The target is 50S ribosomal protein L30 from Candidatus Woesearchaeota.

Target sequence: MAKKQKAQDQQVVGEDSTLKELRQKITDNKVVLGTERVLKALREQAVERVLVARNCPDQIRNDLVHYAALVNIPIITLGLNNEELGVFCKKNFFVSVLATQ

Starting nanobody, numbered sequentially along the chain: QVQLQESGGGLVQPGGSLRLSCTASESIFRLIAMGWYRQISGKERELVARIYSSGGLKDYSDSVKGRFTITRDNTKNTVYLQMNSLKRGDTAVYYCNAAVLWPDRIEDIWGQGTQVTVSS

Folding the sequences together gives this model.
Amino acid sequence: MAKKQKAQDQQVVGEDSTLKELRQKITDNKVVLGTERVLKALREQAVERVLVARNCPDQIRNDLVHYAALVNIPIITLGLNNEELGVFCKKNFFVSVLATQ
Amino acid sequence: QVQLQESGGGLVQPGGSLRLSCTASESIFRLIAMGWYRQISGKERELVARIYSSGGLKDYSDSVKGRFTITRDNTKNTVYLQMNSLKRGDTAVYYCNAAVLWPDRIEDIWGQGTQVTVSS
């Protein structure tokens, strides 16, 4: 049985491996960017995990925690802020929320 | 307008070391990230190392991890790439990259590139 996951993330240990896995997913076109697209993907049960920027607004984070818990999907808070996560995703815009598939 | 001044590079024997530097010309714009990509002859440009401005998080390709170190001079918009234990497979043109924040977008700025050759 899988452990229940808290909505809170583990920021220190494992971050390098999380970013490496995320980069692979970006390369494979298996990411969904943006709050509305992530919420839609959660409803369609097409999400492996949700990742949020360090400075993701609390209201958005709380909504994601609520909906991800309903479908038992973990949420991870990254050490990157929204500007840096946009760069990481190879976009010219900010990214506060994304999901892997 | 932001421009990148690259220096370093050259010819070195296998096992040797080189240090690249890159300075962004403007200090008043926000640099989100700086680093290097490389283009090995006949291949597409690939990430080598990047350092993010907030928190100083560093990102390395697997092929250079443990051998290359990226560092930042917080006062000069300058990054350094210390390349140790160089191998023939590291031969490439190395391009400095900066991700720059404008009021409504992020823009990639590229240097002209510097040749690194690892050869006996």

All structures and changes in binding described here are computed predictions, with no measurement to confirm them.

## Round 1: S54K

With S54K in CDR2, the nanobody is predicted to bind worse than the starting design, which remains the baseline. The serine hydrogen-bonds to target R54 and, through its backbone, to target E84. The lysine variant cannot be placed reliably, but a long, positive side chain may be unwelcome beside the target's arginine.

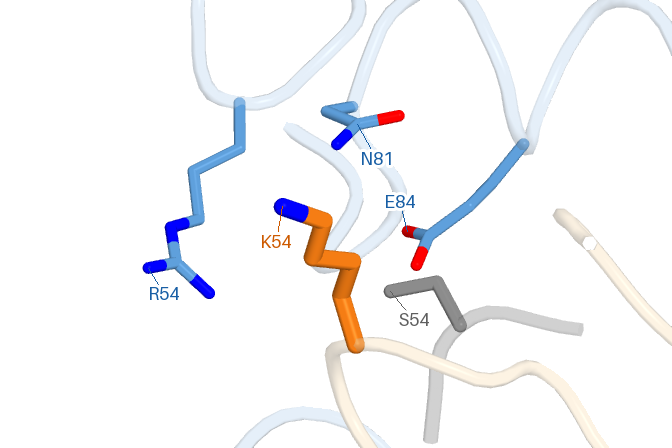
Binder S54K is shown with target R54, N81 and E84, with the old side chain gray, the new one orange and target residues blue. The close-ups each come from a single predicted structure, whose polar contacts are dashed; some don't hold up in repeat predictions, and the text doesn't count them.

## Round 2: Y52I

Predicted affinity falls with Y52I, also in CDR2, and the baseline stands. The tyrosine lies against target L80, E84, V87 and F88, a largely hydrophobic, mostly helical patch. Isoleucine probably covers less of this surface than an aromatic ring, although the variant's position on the target is uncertain.

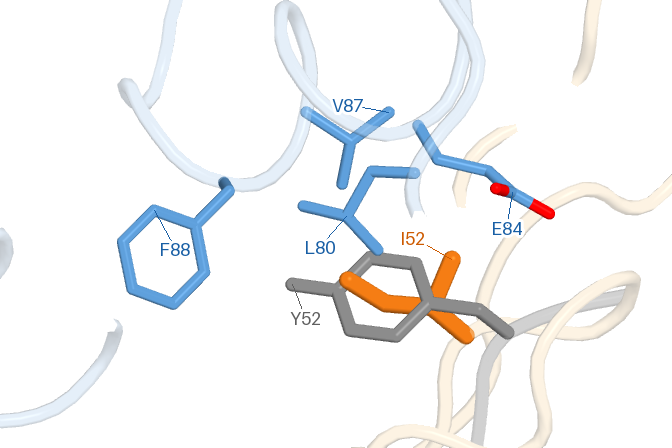
Binder Y52I is shown with target L80, E84, V87 and F88.

## Round 3: L101P

The CDR3 replacement L101P is predicted to bind far better and becomes the baseline. Leucine rests on target F94, whereas proline only grazes E83 and F94. Elsewhere, binder I106 gains target G86 and F93, and binder L57 reaches target F88. Binder R30 loses its salt bridge to target E83, and binder Y52 and S54 lose target L80 and R54, respectively. Proline's own contacts do not explain the gain, so it may act by holding CDR3 in a favorable shape.

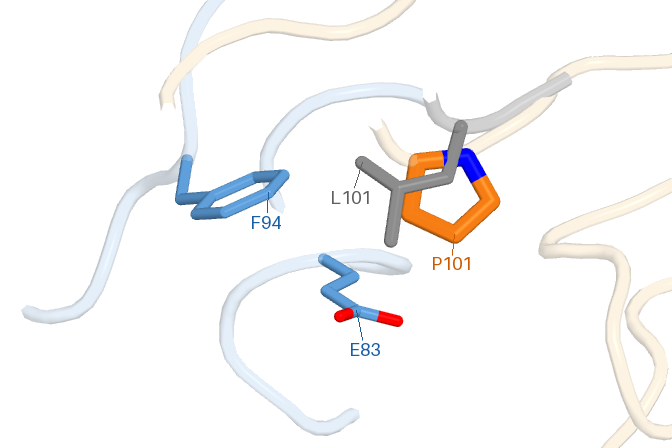
Binder L101P is shown with target E83 and F94.

## Round 4: R50W

R50W in CDR2 lowers predicted affinity sharply and is discarded. Both side chains contact target V87. Binder S54 regains its hydrogen bond to target R54, but binder L57 loses target F88 and binder I106 loses target F93. The rigid indole may crowd the interface, though these changes hardly account for so large a fall.

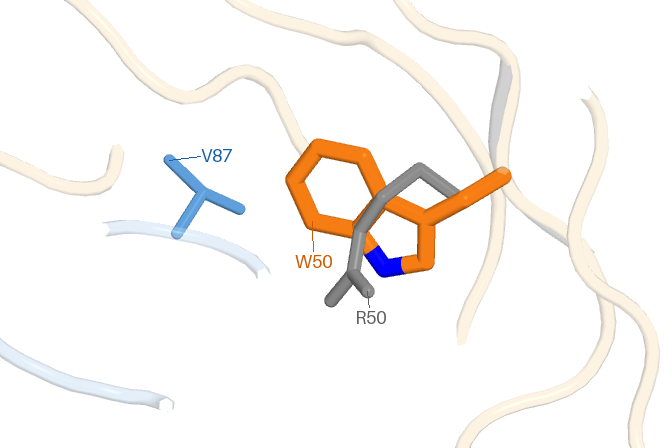
Binder R50W is shown with target V87, the old binder overlaid on the new pose.

## Round 5: D59E

Predicted affinity rises with D59E in CDR2, which joins L101P in the baseline. Glutamate preserves the salt bridge to target R23 and adds contact with target V13, while binder L57 loses target F88. The extra methylene plausibly lets one side chain serve both the charged and the nonpolar neighbor.

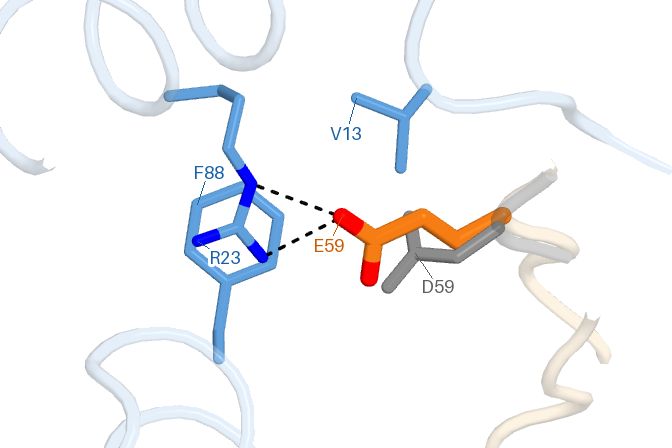
Binder D59E is shown with target V13, R23 and F88, the old binder overlaid on the new pose.

## Round 6: E59W

The E59W variant is predicted to bind far worse, so glutamate stays. No dependable arrangement of the complex emerges. Tryptophan cannot form the salt bridge to target R23 that both acids make, and its bulk may fit poorly beside target V13.

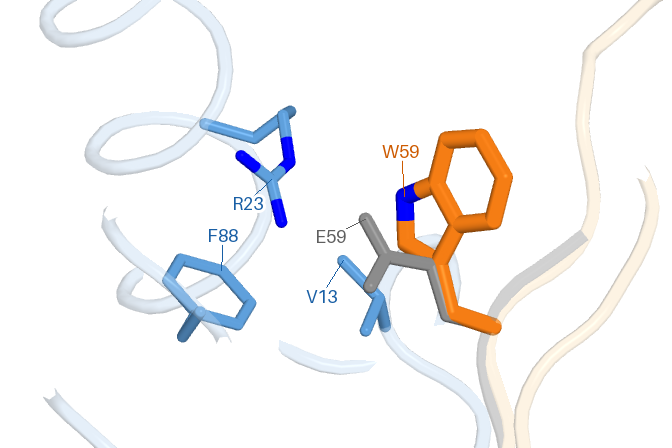
Binder E59W is shown with target V13, R23 and F88, the variant overlaid on the earlier design's pose.

## Round 7: S54Y

Replacing S54 with tyrosine reduces predicted affinity, leaving the baseline unchanged. Here the serine bonds to target E84 through both side chain and backbone. Tyrosine keeps the backbone bond, hydrogen-bonds to target R54 and lies against R54, N81 and E84, but loses the side-chain bond to E84. Together with the lysine result, this suggests that a small hydroxyl is worth more here than added surface.

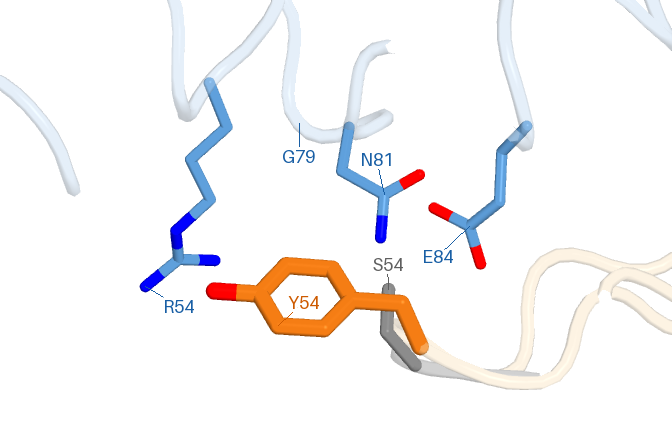
Binder S54Y is shown with target R54, G79, N81 and E84.

## Round 8: K58S

K58S in CDR2 is predicted to bind worse and is not retained. The lysine's backbone hydrogen-bonds to the backbone of target Q11 and V13, whereas serine makes no persistent contact. Since serine has the same backbone groups, the side chain presumably helps indirectly, by positioning this stretch of CDR2.

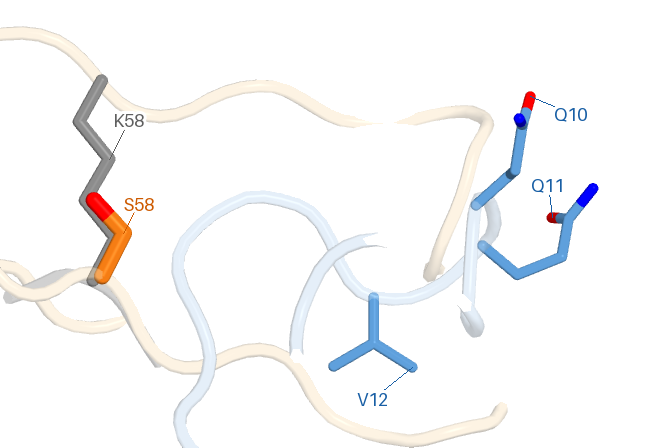
Binder K58S is shown with target Q10, Q11 and V12.

## Round 9: I32M

Predicted affinity drops steeply with I32M in CDR1, and the baseline is kept. Isoleucine sits against E83, E84 and V87 on a target helix. The methionine variant has no well-defined placement, but a longer, more flexible side chain may fill this space less well than a compact, branched one.

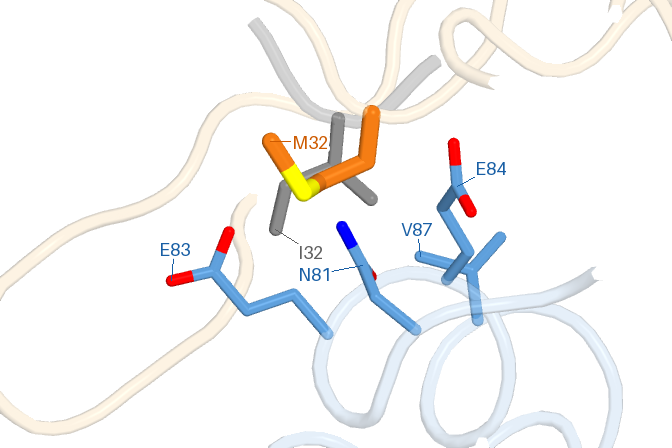
Binder I32M is shown with target N81, E83, E84 and V87.

## Round 10: P103K

With P103K in CDR3, the nanobody is predicted to bind better, and the replacement enters the baseline. Both proline and lysine merely brush target F94. The new interactions are hydrogen bonds elsewhere, from the binder S53 backbone to target E84 and from binder R105 to target N92. Removing this proline may let the loop settle into a better fit.

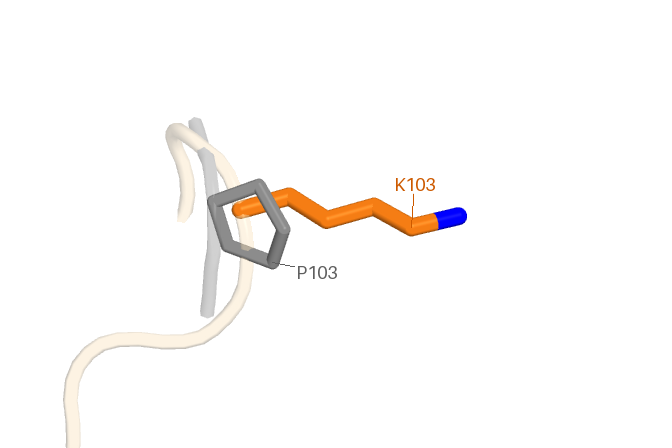
Binder P103K is shown, with no target residue near enough to draw.

## Round 11: L57S

The CDR2 replacement L57S lowers predicted affinity and is dropped. Leucine contacts target Q11, V12, V13, L19 and L80, while serine only skims E15 and L80. Binder K58 also loses its backbone bonds, and binder E59 trades target V13 for F88. Leucine appears to provide a hydrophobic anchor for the target's N-terminal segment.

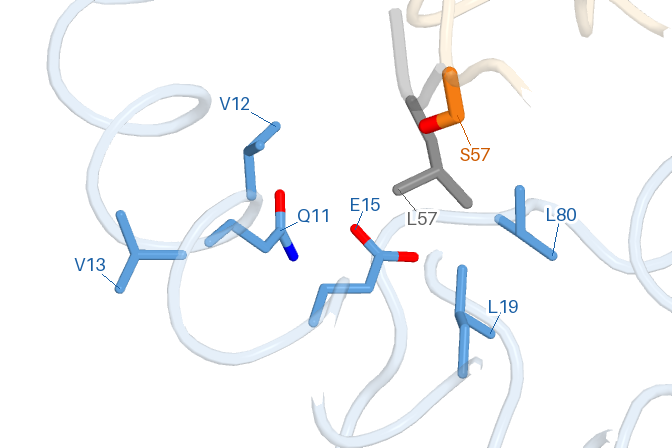
Binder L57S is shown with target Q11, V12, V13, E15, L19 and L80.

## Round 12: I106V

Shortening I106 in CDR3 to valine gives a design predicted to bind worse, so isoleucine stays. Valine retains contact with target V87, N92 and F94 and the backbone pairing with N92, but no longer reaches G86 or F93. Binder Y52 and L57 also lose contacts. The missing carbon seems necessary to fill the space between the target's helix and adjoining loop.

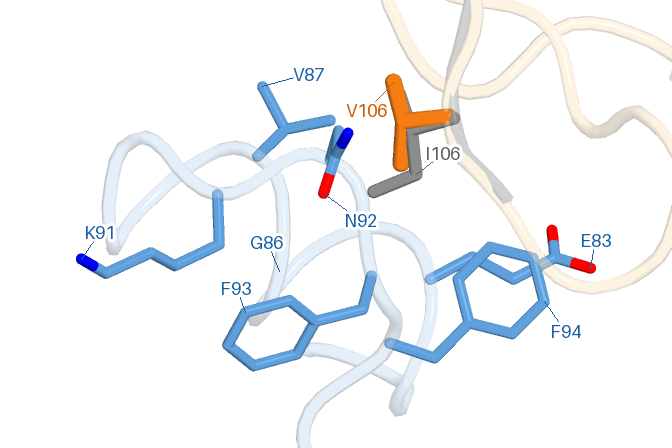
Binder I106V is shown with target G86, V87, N92, F93 and F94.

## Round 13: P101T

Predicted affinity falls with P101T, and the baseline keeps its proline. That proline now sits against target E83 and F94, which threonine scarcely reaches. Gains elsewhere include the salt bridge from binder R30 to target E83, but binder L57 and K58 lose contacts within target Q11–V13. Proline's advantage over both leucine and threonine is consistent with a role in shaping the loop.

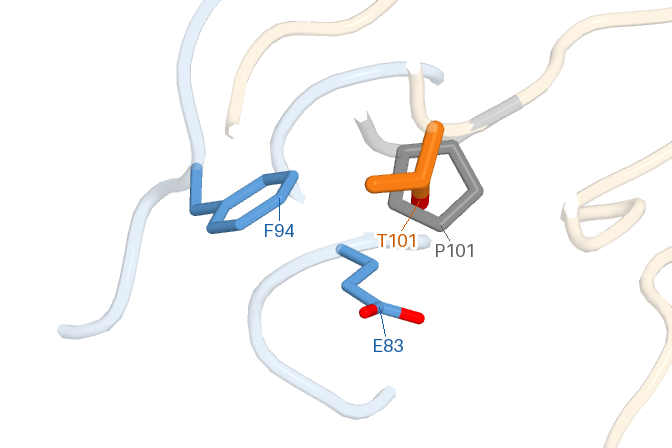
Binder P101T is shown with target E83 and F94.

## Round 14: S54T

S54T is predicted to bind worse and is set aside. Threonine keeps the backbone bond to target E84 but lacks the side-chain bonds that the baseline serine makes to target R54 and E84. Binder Y52 and L57 lose contacts too. Even an added methyl group may be enough to misalign the hydroxyl.

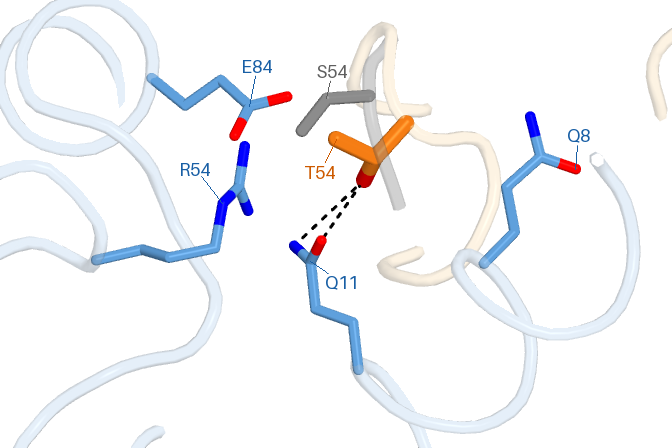
Binder S54T is shown with target Q8, Q11, R54 and E84, the old binder overlaid on the new pose.

## Round 15: I32F

The nanobody carrying I32F is predicted to bind far worse, and the baseline holds. Phenylalanine keeps target E83 and V87 but exchanges E84 for F94. Binder E59 and A99 gain contacts, while L57 and K58 loosen their hold on the target's N-terminal segment. As with methionine, a side chain that extends beyond isoleucine appears to fit poorly against the helix.

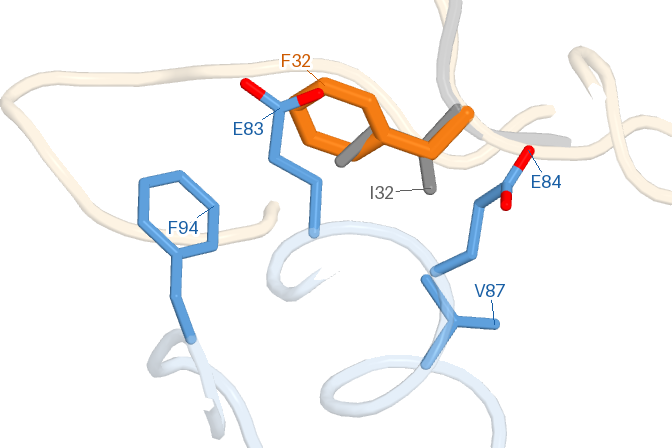
Binder I32F is shown with target E83, E84, V87 and F94.

## Round 16: I106Y

I106Y causes a large fall in predicted affinity and is not carried forward. Tyrosine retains target V87, N92 and F94 and hydrogen-bonds to the backbone of K91, but gives up G86, F93 and the backbone pairing with N92. Binder L57 also loses target Q11–V13. The site seems size-selective, with valine too short and tyrosine too bulky.

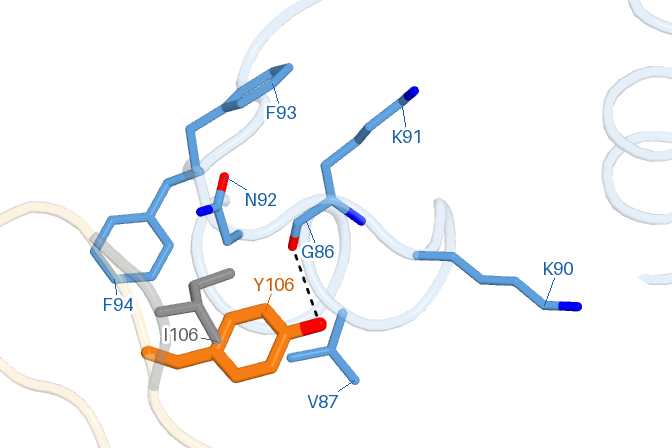
Binder I106Y is shown with target G86, V87, K91, N92, F93 and F94.

## Round 17: R105G

With R105G in CDR3, the design is predicted to bind far worse, so arginine remains. Arginine lies against target N92 and hydrogen-bonds to it, whereas glycine makes only marginal contact with N92 and F94. Binder L57 and K58 again lose contacts. Besides removing a hydrogen-bond donor, glycine may make the loop too flexible next to binder I106.

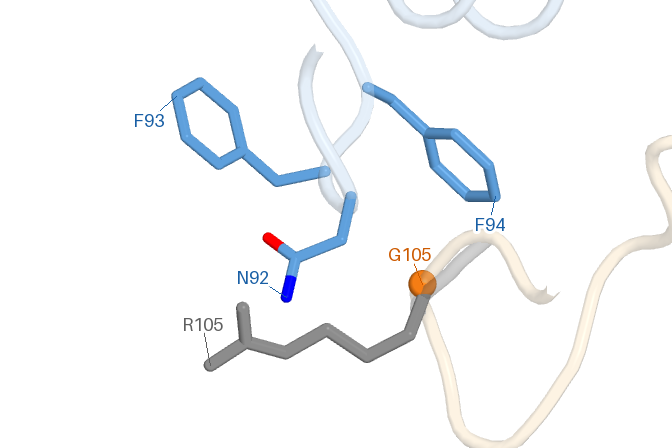
Binder R105G is shown with target N92, F93 and F94.

## What the predictions favor

The best design combines D59E, L101P and P103K. It has a confidently modelled interface and is predicted to bind far better than the starting nanobody.

Final sequence: QVQLQESGGGLVQPGGSLRLSCTASESIFRLIAMGWYRQISGKERELVARIYSSGGLKEYSDSVKGRFTITRDNTKNTVYLQMNSLKRGDTAVYYCNAAVPWKDRIEDIWGQGTQVTVSS

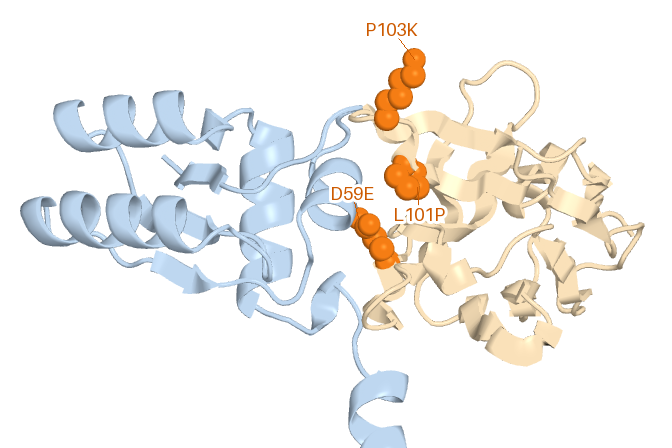
The final complex is shown with the target pale blue, the binder pale orange and the side chains that differ from the start as orange spheres.

Against the target's E83–F88 helix and N92–F94 loop, the predictions favor closely fitted side chains: isoleucine at binder positions 32 and 106 and an aromatic tyrosine at 52. Polar contacts come from a small serine at binder 54, facing target R54 and E84, and an arginine at binder 105, facing target N92. Proline is preferred at binder 101 but lysine at 103, probably through effects on CDR3 shape.

Toward the target's N-terminus, the predictions favor a hydrophobic leucine at binder 57, lysine at 58 for backbone pairing, and glutamate at 59 to reach both target V13 and R23. They disfavor added bulk at binder 32, 54 and 106, tryptophan at 50 or 59, and smaller side chains at 52, 57, 58, 105 and 106.